# Computed substitutions in a 70-residue minibinder against an ABC transporter ATPase subunit

## The starting design and how it sits

The target is the ATPase subunit of an ABC-type multidrug transport system from Microcella, possibly shown here as a single domain. Such subunits hydrolyse ATP to power transport.

Target sequence: MARMRFDELTFHYGESLALDRLSASFSSDRIAVLGPNGAGKSTLLSILDTSAVASAGSFDFGGMTITRRTRQVLRETLGVVPQSLAMMPSYTCHEVLAYVCWLRSIPAKWAPRRIAESLAAVGLSDFEWTRVRALSGGMRQRLALAQALVNRPKLLLLDEPTVGLDPFQRAEFRGYLEALPETTVLFATHLVDDVAHIAREVLIIDKGSAVWAGAIGSLVGPGQVSGPAIEQRYIELTTSR

Starting binder sequence: MLKILEKRAKAFGDEDRELAEDLIELLKRMKERNPKKYEEVLKELEKRTPEELKAFMELAYRNARFFFRP

The predicted pose of the binder on its target:
């Protein structure tokens, strides 16, 4: 039974077709959307986070088709990490997360526990009272992940989450993302190493269309999952178009 | 109360003014649906430097839009 399903998702920016009848189905809780910039990744994420309405088609999450009537149910279980997130430089990590708890209407008596859990999930427990301006870039990205976790999302969407991080910071971030329990993670990336380390299923998107979708082991062969192998398959699939 | 927000939005640079206007519209809708939260948001906005206000608005847009179902 599919955990997430896209059914002919279509999106126009005026006359420009950004998504072209995008269909895919996923059963795992770690899904990558792989493609170059401009391929439709951000448009897809905008539909999935309900900030945009598809021109045609629909999507399901957890067996629920997302419609005008059901969108609020998804929104309450949704966490979003955009490619760049401004956070108040003078706030501590605690204060950022407390503000998000308030925005999410988390009762004040539960907020300290939610904050502590979210910081622990991203390895920032020792930095709770550290100001955002004092964090490294890698730590700021992990705080951006923590803010998306305070409402205990069932679906977590990330847009290019490791872009701008050095290799060590990327590996740390991947580890925290990979370790999240009971959360479906869908991340958009152009970085094949992130796909190799995190994803169990992958959608390859190009020019708004699904080029390939399925288990990563079916894409490159069992026991052969690596950044180079994924890149080879990506090139083969996109140059035959 | 919205007049105060509109004056603060005019203090933004041109590039940020569109985001501020979107937030003002969302706050007008919040006033109708959750007046207590609306008053709390206004108090927070009065405390912010321009840089903090931009970060405040981004987090609010990402998290508070769940209050404003069409």
């Amino acid at each position: 039974m599919a955990r997430m399903r896209f059914d002919e998702l279509t999106f126009h920016y005026g006359e420009s077709l950004a998504l072209d009848r995008l269909s895919a189905s996923f059963s795992s809780d770690r899904i990558a959307v792989l493609g170059p910039n401009g391929a439709g990744k951000s448009t897809l994420l905008s539909i999935l986070d309900t900030s945009a309405v598809a021109s045609a088609g629909s999507f399901d999450f957890g067996g629920m088709t997302i419609t005008r009537r059901t969108r609020q149910v998804l929104r309450e279980t949704l966490g979003v990490v955009p490619q760049s997130l401004a956070m108040m430089p003078s706030y501590t990590c605690h204060e950022v997360l407390a503000y998000v708890c308030w925005l999410r209407s988390i009762p004040a008596k539960w907020a300290p526990r939610r904050i502590a859990e979210s910081l622990a999930a991203v390895g920032l427990s020792d930095f709770e009272w550290t100001r955002v301006r004092a964090l490294s870039g890698g730590m700021r990205q992990r705080l951006a992940l923590a803010q998306a976790l305070v409402n205990r999302p069932k679906l977590l969407l990330l847009d290019e989450p490791t872009v701008g991080l050095d290799p060590f910071q990327r590996a740390e971030f991947r580890g925290y993302l990979e370790a999240l329990p009971e959360t479906t993670v869908l991340f958009a990336t152009h970085l094949v190493d992130d796909v190799a380390h995190i994803a169990r299923e992958v959608l390859i998107i190009d020019k708004g269309s699904a080029v390939w979708a399925g288990a990563i082991g079916s894409l490159v062969g069992p026991g052969q999952v690596s950044g180079p192998a994924i890149e080879q398959r990506y090139i083969e699939l996109t140059t035959s178009r | 109360m919205l007049k105060i927000l509109e004056k603060r939005a005019k203090a933004f640079g041109d590039e940020d003014r569109e985001l501020a206007e979107d937030l003002i519209e969302l706050l007008k809708r919040m006033k109708e649906r959750n007046p207590k939260k609306y008053e709390e948001v206004l108090k927070e906005l009065e405390k912010r430097t321009p840089e903090e206000l931009k970060a405040f608005m981004e987090l609010a847009y990402r998290n508070a839009r769940f209050f404003f179902r069409p």

Every structure and outcome below is computed; nothing has been measured at the bench.

The starting minibinder lies mainly along its helix 4. Leu59 sits at the centre, against the target's Leu85, Met88, Tyr99 and Gln147. Nearby, Phe56 packs on the target's Tyr99 and Ala55 on its Ala86, Met87 and Met88. Binder Glu52 hydrogen-bonds to target Ser90, and binder Asn63 to target Arg104 and Gln147. From helix 3, Val41 packs on the target's Trp102. The C-terminal loop, including Arg65 and Phe66, runs past target Arg75, a crowded spot for positive charge.

Each mutant is compared with the reference, meaning the best-ranked design up to that point.

## Glutamate 40 to leucine with proline 70 to glutamine

With glutamate 40 to leucine and proline 70 to glutamine, the overall complex is predicted to be about as tightly bound, and the reference stays as it is. Residue 40, on helix 3, has no steady target contact before or after. Pro70, at the end of the chain, lightly touches the target's Arg71 and Arg75; Gln70 keeps only the touch on Arg71. Both positions appear peripheral, which probably explains the small effect.

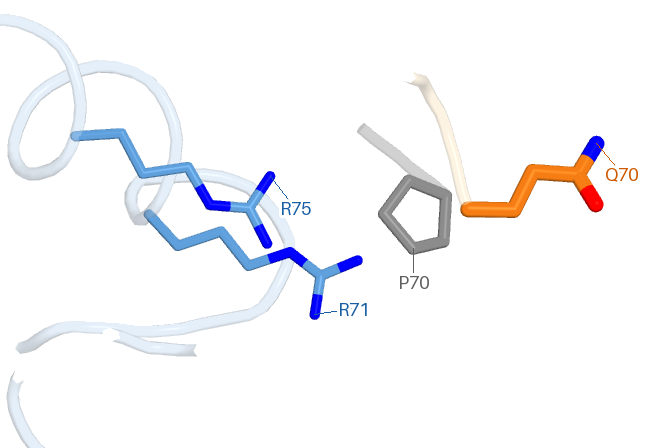
Proline 70 to glutamine in close-up, with the old side chain gray, the new one orange and target residues Arg71 and Arg75 blue. The close-ups each come from a single predicted structure, whose polar contacts are dashed; some don't hold up in repeat predictions, and the text doesn't count them.

## Valine 41 to methionine with leucine 59 to glutamate

Valine 41 to methionine plus leucine 59 to glutamate, binder against the target: a large predicted regression from the reference, which is retained. In the reference, Val41 packs on the target's Trp102, and Leu59 on its Leu85, Met88, Tyr99 and Gln147. The model finds no dependable pose for the mutant, so its new contacts cannot be read. A likely contributor is the negative charge placed at a largely hydrophobic site, though the pair does not separate the two effects.

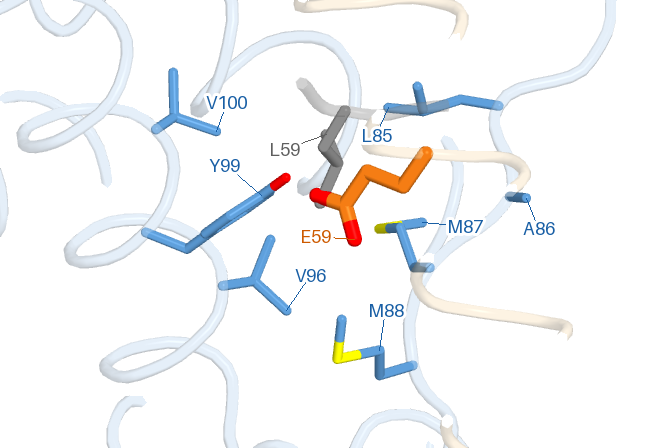
Leucine 59 to glutamate in close-up, with target residues Leu85, Ala86, Met87, Met88, Val96, Tyr99 and Val100.

## Alanine 55 to leucine with arginine 69 to lysine

For the variant with alanine 55 to leucine and arginine 69 to lysine, predicted affinity is decreased relative to the reference, which is unchanged. Ala55 packs on the target's Ala86, Met87 and Met88, while Arg69 lightly touches its Gln72 and Arg75. Again the model gives no pose reliable enough to show what replaces these contacts. Leucine may be too large for the space alanine fills; lysine preserves the charge at 69, but its share remains unknown.

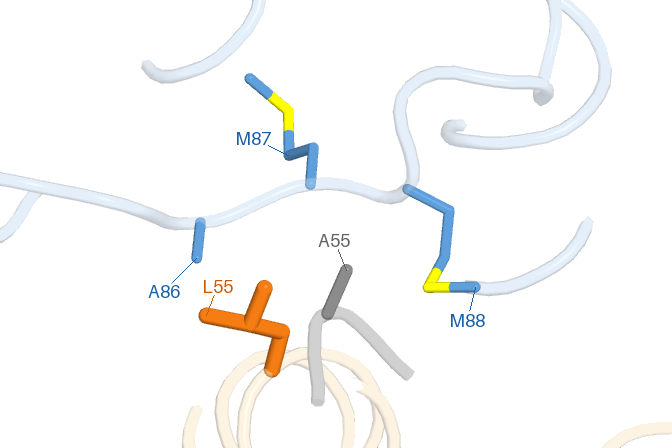
Alanine 55 to leucine in close-up, with target residues Ala86, Met87 and Met88.

## Phenylalanine 56 to tryptophan with proline 70 to aspartate

With phenylalanine 56 to tryptophan and proline 70 to aspartate, predicted binding holds roughly steady, and neither substitution is carried forward. Trp56 still packs on the target's Tyr99, keeps its backbone hydrogen bond there, and adds packing on Met88. Asp70 forms salt bridges with target Arg71 and Arg75, which proline only brushes. The substitutions preserve aromaticity at 56 and add opposite charge at 70, yet the contacts do not show why these gains bring no overall advantage.

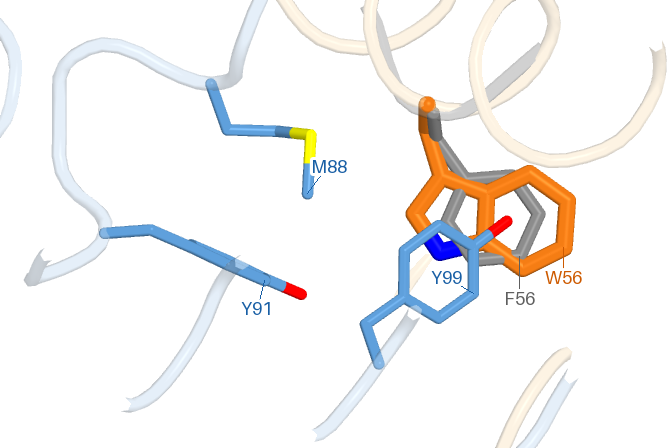
Phenylalanine 56 to tryptophan in close-up, with target residues Met88, Tyr91 and Tyr99.

## Arginine 62 to tyrosine with phenylalanine 66 to lysine

With arginine 62 to tyrosine and phenylalanine 66 to lysine, the overall complex is predicted to be more tightly bound, and this mutant becomes the reference. Arg62 packs only on the target's Pro82. Tyr62 packs on Val80, Pro82 and Leu85, and its backbone hydrogen-bonds to Arg104. Position 66 loses its packing on target Arg75 and Arg104 and its backbone hydrogen bond to Gln72, leaving light touches. An aromatic side chain plausibly suits the hydrophobic patch facing residue 62, but the pair does not isolate its contribution.

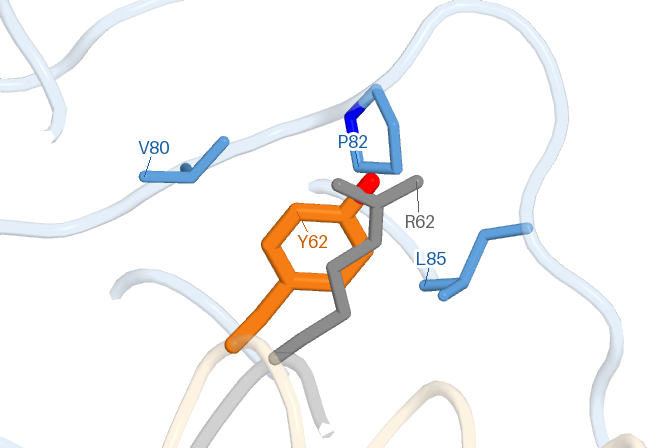
Arginine 62 to tyrosine in close-up, with target residues Val80, Pro82 and Leu85.

## Valine 41 to isoleucine with glutamate 52 to aspartate

Valine 41 to isoleucine plus glutamate 52 to aspartate, binder against the target: essentially no predicted change from the reference, which stands. Ile41 packs on the target's Trp102 just as valine does. In this reference Glu52 only grazes target Met88 and Ser90, and the shorter Asp52 makes no steady contact. Binder Tyr61 also loses its packing on target Ser51. Isoleucine's similar hydrophobic character is consistent with the small overall effect.

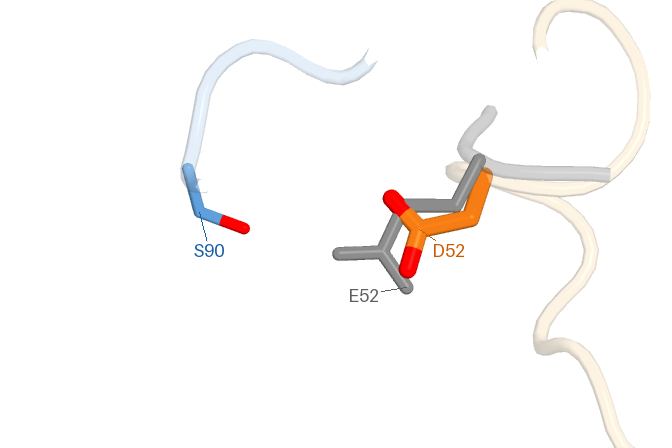
Glutamate 52 to aspartate in close-up, with target residue Ser90.

## Alanine 55 to glycine with arginine 69 to threonine

For the variant with alanine 55 to glycine and arginine 69 to threonine, predicted affinity is about matched to the reference, which is kept. Gly55 only lightly touches the target's Ala86, Met87 and Met88, where alanine packs. Arg69 gives up its contacts with target Ser51 and its backbone hydrogen bond to Arg75; the Thr69 side chain instead hydrogen-bonds to the backbone of Thr50 and to Arg75. Smaller, polar threonine can still serve this polar stretch, which may help offset the thinner packing at 55.

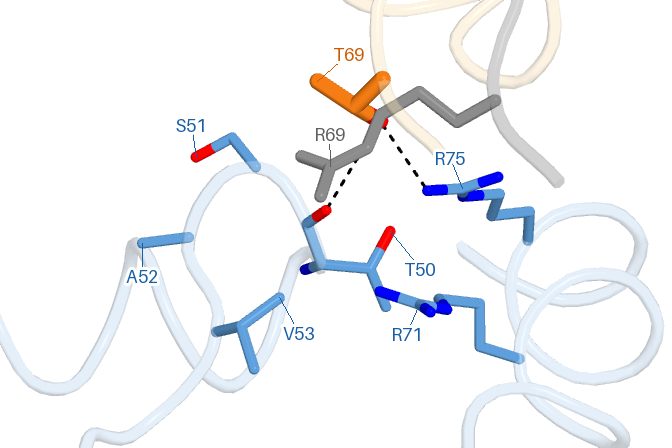
Arginine 69 to threonine in close-up, with target residues Thr50, Ser51, Ala52, Val53, Arg71 and Arg75.

## Glutamate 44 to aspartate with glutamate 58 to serine

With glutamate 44 to aspartate and glutamate 58 to serine, predicted binding improves, and both substitutions enter the reference. Glu44 has no steady target contact, whereas Asp44 hydrogen-bonds to the target's Tyr91 and Tyr99. Ser58 keeps the packing on target Ala86 but loses glutamate's hydrogen bond to that residue's backbone. Elsewhere, binder Arg33 gains a hydrogen bond to target Ser105 and Val41 gains packing on Tyr99. The new polar contacts at 44 may help, but the paired result cannot assign credit.

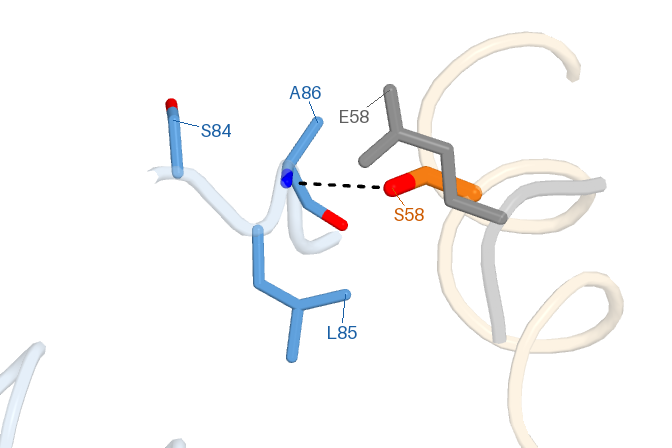
Glutamate 58 to serine in close-up, with target residues Ser84, Leu85 and Ala86.

## Glutamate 52 to serine with arginine 69 to phenylalanine

With glutamate 52 to serine and arginine 69 to phenylalanine, the overall complex is predicted to be more loosely bound, so the reference holds. Glu52 now packs on the target's Met88 and hydrogen-bonds to its Ser90; Ser52 only skims Met88. Phe69 packs on target Ser51 and retains the backbone hydrogen bond to Arg75, but the arginine side chain's bond to Ser51's backbone disappears. Lost polar contacts at both positions may contribute, in proportions the pair leaves open.

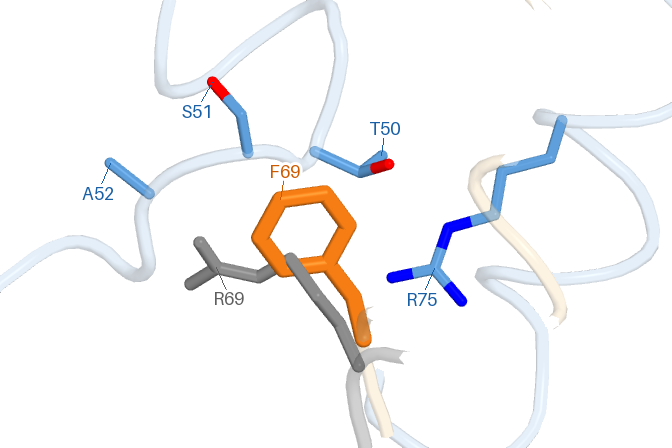
Arginine 69 to phenylalanine in close-up, with target residues Thr50, Ser51, Ala52 and Arg75.

## Glutamate 52 to aspartate with serine 58 to glutamine

Glutamate 52 to aspartate plus serine 58 to glutamine, binder against the target: little or no predicted change from the reference, which remains in place. Asp52 packs on the target's Met88 and Tyr91 and hydrogen-bonds to Ser90, including its backbone. Gln58 exchanges serine's packing on target Ala86 for a hydrogen bond to that residue's backbone. Aspartate retains the negative charge at 52, which may be why the change is tolerated here.

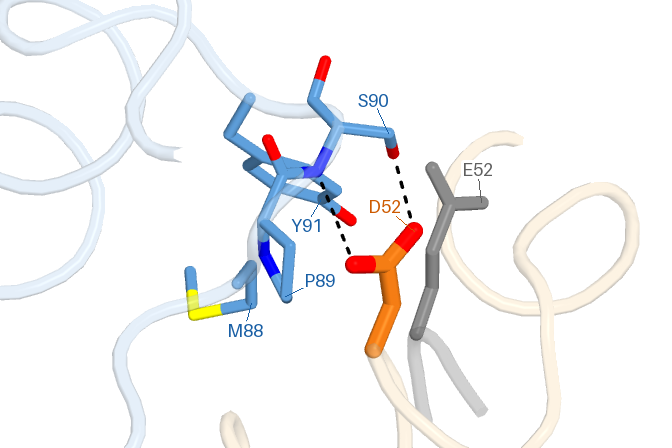
Glutamate 52 to aspartate in close-up, with target residues Met88, Pro89, Ser90 and Tyr91.

## Glutamate 52 to alanine

For the variant glutamate 52 to alanine, predicted affinity is decreased relative to the reference, and glutamate is kept. This single substitution removes the packing on the target's Met88 and the hydrogen bond to its Ser90, leaving Ala52 without a steady contact. Binder Leu59 gains packing on target Leu85 and Met88, but Arg33 loses its bond to Ser105. The likely cost is the loss of a polar, charged side chain beside Ser90.

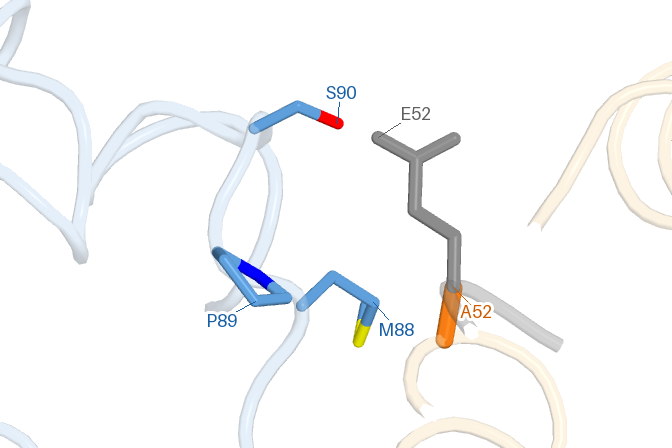
Glutamate 52 to alanine in close-up, with target residues Met88, Pro89 and Ser90.

## Valine 41 to aspartate with glutamate 52 to arginine

With valine 41 to aspartate and glutamate 52 to arginine, predicted binding weakens greatly, and neither substitution is adopted. Val41 packs on the target's Tyr99 and Trp102; Asp41 has no steady contact. Arg52 hydrogen-bonds to target Tyr91 but loses glutamate's contacts with Met88 and Ser90. Binder Asp44 also loses its bonds to target Tyr91 and Tyr99. Replacing a hydrophobic side chain with a charged one beside two aromatics is a plausible part of the penalty, alongside the charge reversal at 52.

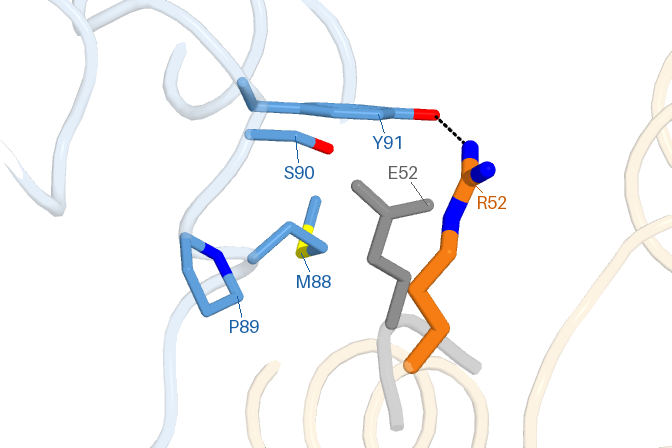
Glutamate 52 to arginine in close-up, with target residues Met88, Pro89, Ser90 and Tyr91.

## Tyrosine 38 to isoleucine

With tyrosine 38 to isoleucine, the overall complex is predicted to be more loosely bound, and the reference keeps its tyrosine. Locally the contact grows: Tyr38 lightly touches the target's Trp102, while Ile38 packs on it. Elsewhere, binder Arg33 loses its bond to target Ser105, Val41 its packing on Tyr99, and Asp44 its bond to Tyr99. These distant losses fit the outcome, but the local contacts do not explain it.

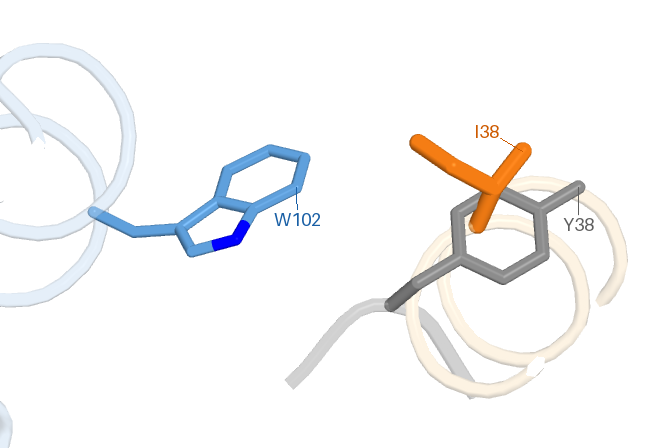
Tyrosine 38 to isoleucine in close-up, with target residue Trp102.

## Phenylalanine 56 to tyrosine

Phenylalanine 56 to tyrosine, binder against the target: a predicted regression from the reference, which retains phenylalanine. Both side chains pack on the target's Met88 and Tyr99, so the direct contacts barely distinguish them. Binder Arg65 even gains a salt bridge with target Asp49, although Arg33 loses its bond to Ser105 and Val41 its packing on Tyr99. The hydroxyl's added polarity may be unwelcome at this packed position.

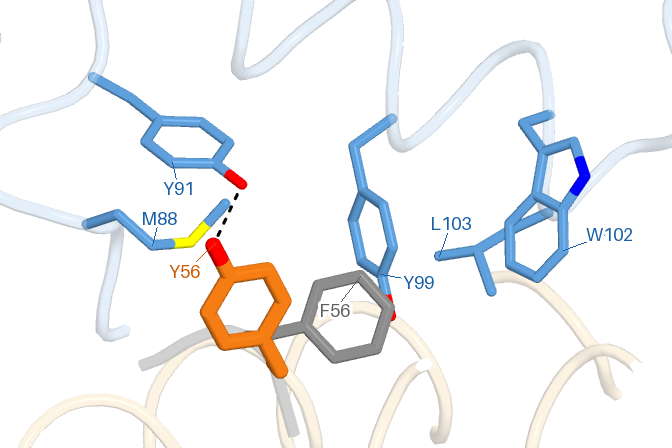
Phenylalanine 56 to tyrosine in close-up, with target residues Met88, Tyr91, Tyr99, Trp102 and Leu103.

## Aspartate 44 to valine

For the variant aspartate 44 to valine, predicted affinity is decreased relative to the reference, and aspartate stays. Asp44 hydrogen-bonds to the target's Tyr91 and Tyr99; Val44 has no steady contact. Binder Arg48 also loses a hydrogen bond to target Ser90. Valine cannot replace aspartate's side-chain hydrogen bonds, a reasonable explanation for the weaker result.

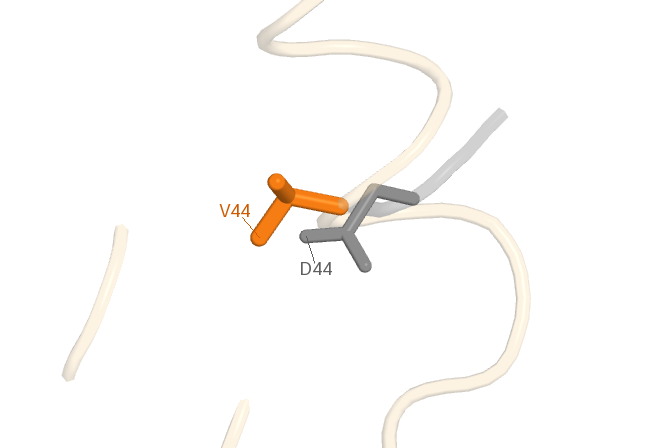
Aspartate 44 to valine in close-up, with the old binder laid onto the new pose and no target residue close enough to be drawn.

## Lysine 66 to glutamine

With lysine 66 to glutamine, predicted binding improves, and the mutant replaces the reference. Lys66 lightly touches the target's Gln72, Arg75 and Glu76; Gln66 keeps the first two touches. Binder Asn34 gains hydrogen bonds with target Trp102 through both its backbone and side chain, while Lys37 loses its packing there. Removing a positive charge near Arg75 may ease repulsion, though the local contacts remain slight.

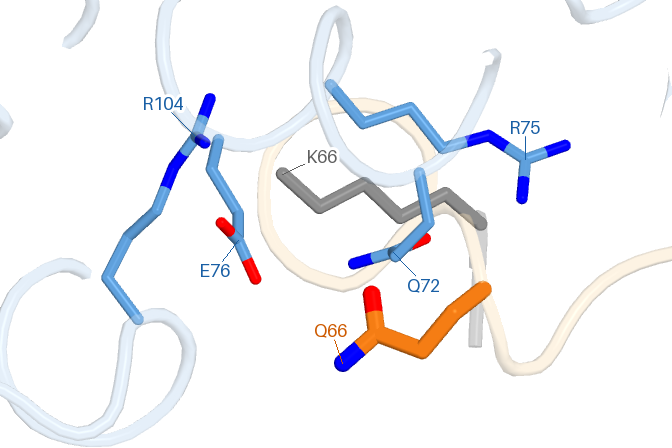
Lysine 66 to glutamine in close-up, with target residues Gln72, Arg75, Glu76 and Arg104.

## The best design

The glutamine 66 mutant is the best design overall, predicted to bind far better than the starting one. It carries Asp44, Ser58, Tyr62 and Gln66.

Final binder sequence: MLKILEKRAKAFGDEDRELAEDLIELLKRMKERNPKKYEEVLKDLEKRTPEELKAFMSLAYYNARQFFRP

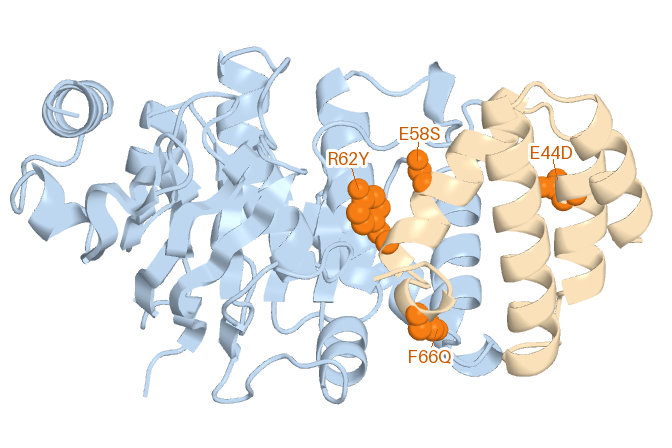
The whole final complex, with the target pale blue, the binder pale orange and the side chains that differ from the start shown as orange spheres.

## What this target wants from a binder

The predictions favor a hydrophobic centre on helix 4. Leu59 meets the target's Leu85, Val96, Val100 and Gln147, and a charge there is best avoided, although glutamate was tried only alongside another substitution. Position 56 favors a nonpolar aromatic: phenylalanine outranks tyrosine directly, while tryptophan holds level within a pair. Position 55 appears to need a small residue against Ala86, Met87 and Met88; alanine and glycine rank alike in paired tests, and leucine belongs to a weaker pair.

On helix 3, position 41 favors a compact hydrophobic side chain facing Tyr99 and Trp102. Valine serves, isoleucine is tolerated in a pair, and methionine and aspartate both occur in much weaker pairs. Tyr38 is worth keeping over isoleucine, for reasons its contacts leave unclear.

Polar groups matter at the edges. Asp44 suits target Tyr91 and Tyr99, and valine there is predicted to cost affinity. Position 52, near Met88 and Ser90, favors an acidic side chain: alanine is weaker on its own, and serine and arginine appear in weaker pairs.

Tyr62 against Val80 and Pro82, and Ser58 beside Ala86, both arrive in improved pairs, so their individual value is unproven. In the loop near target Arg75, neutral Gln66 is favored over lysine. Positions 40 and 70 seem permissive in the pairs tried, while the preference at 69 remains unsettled.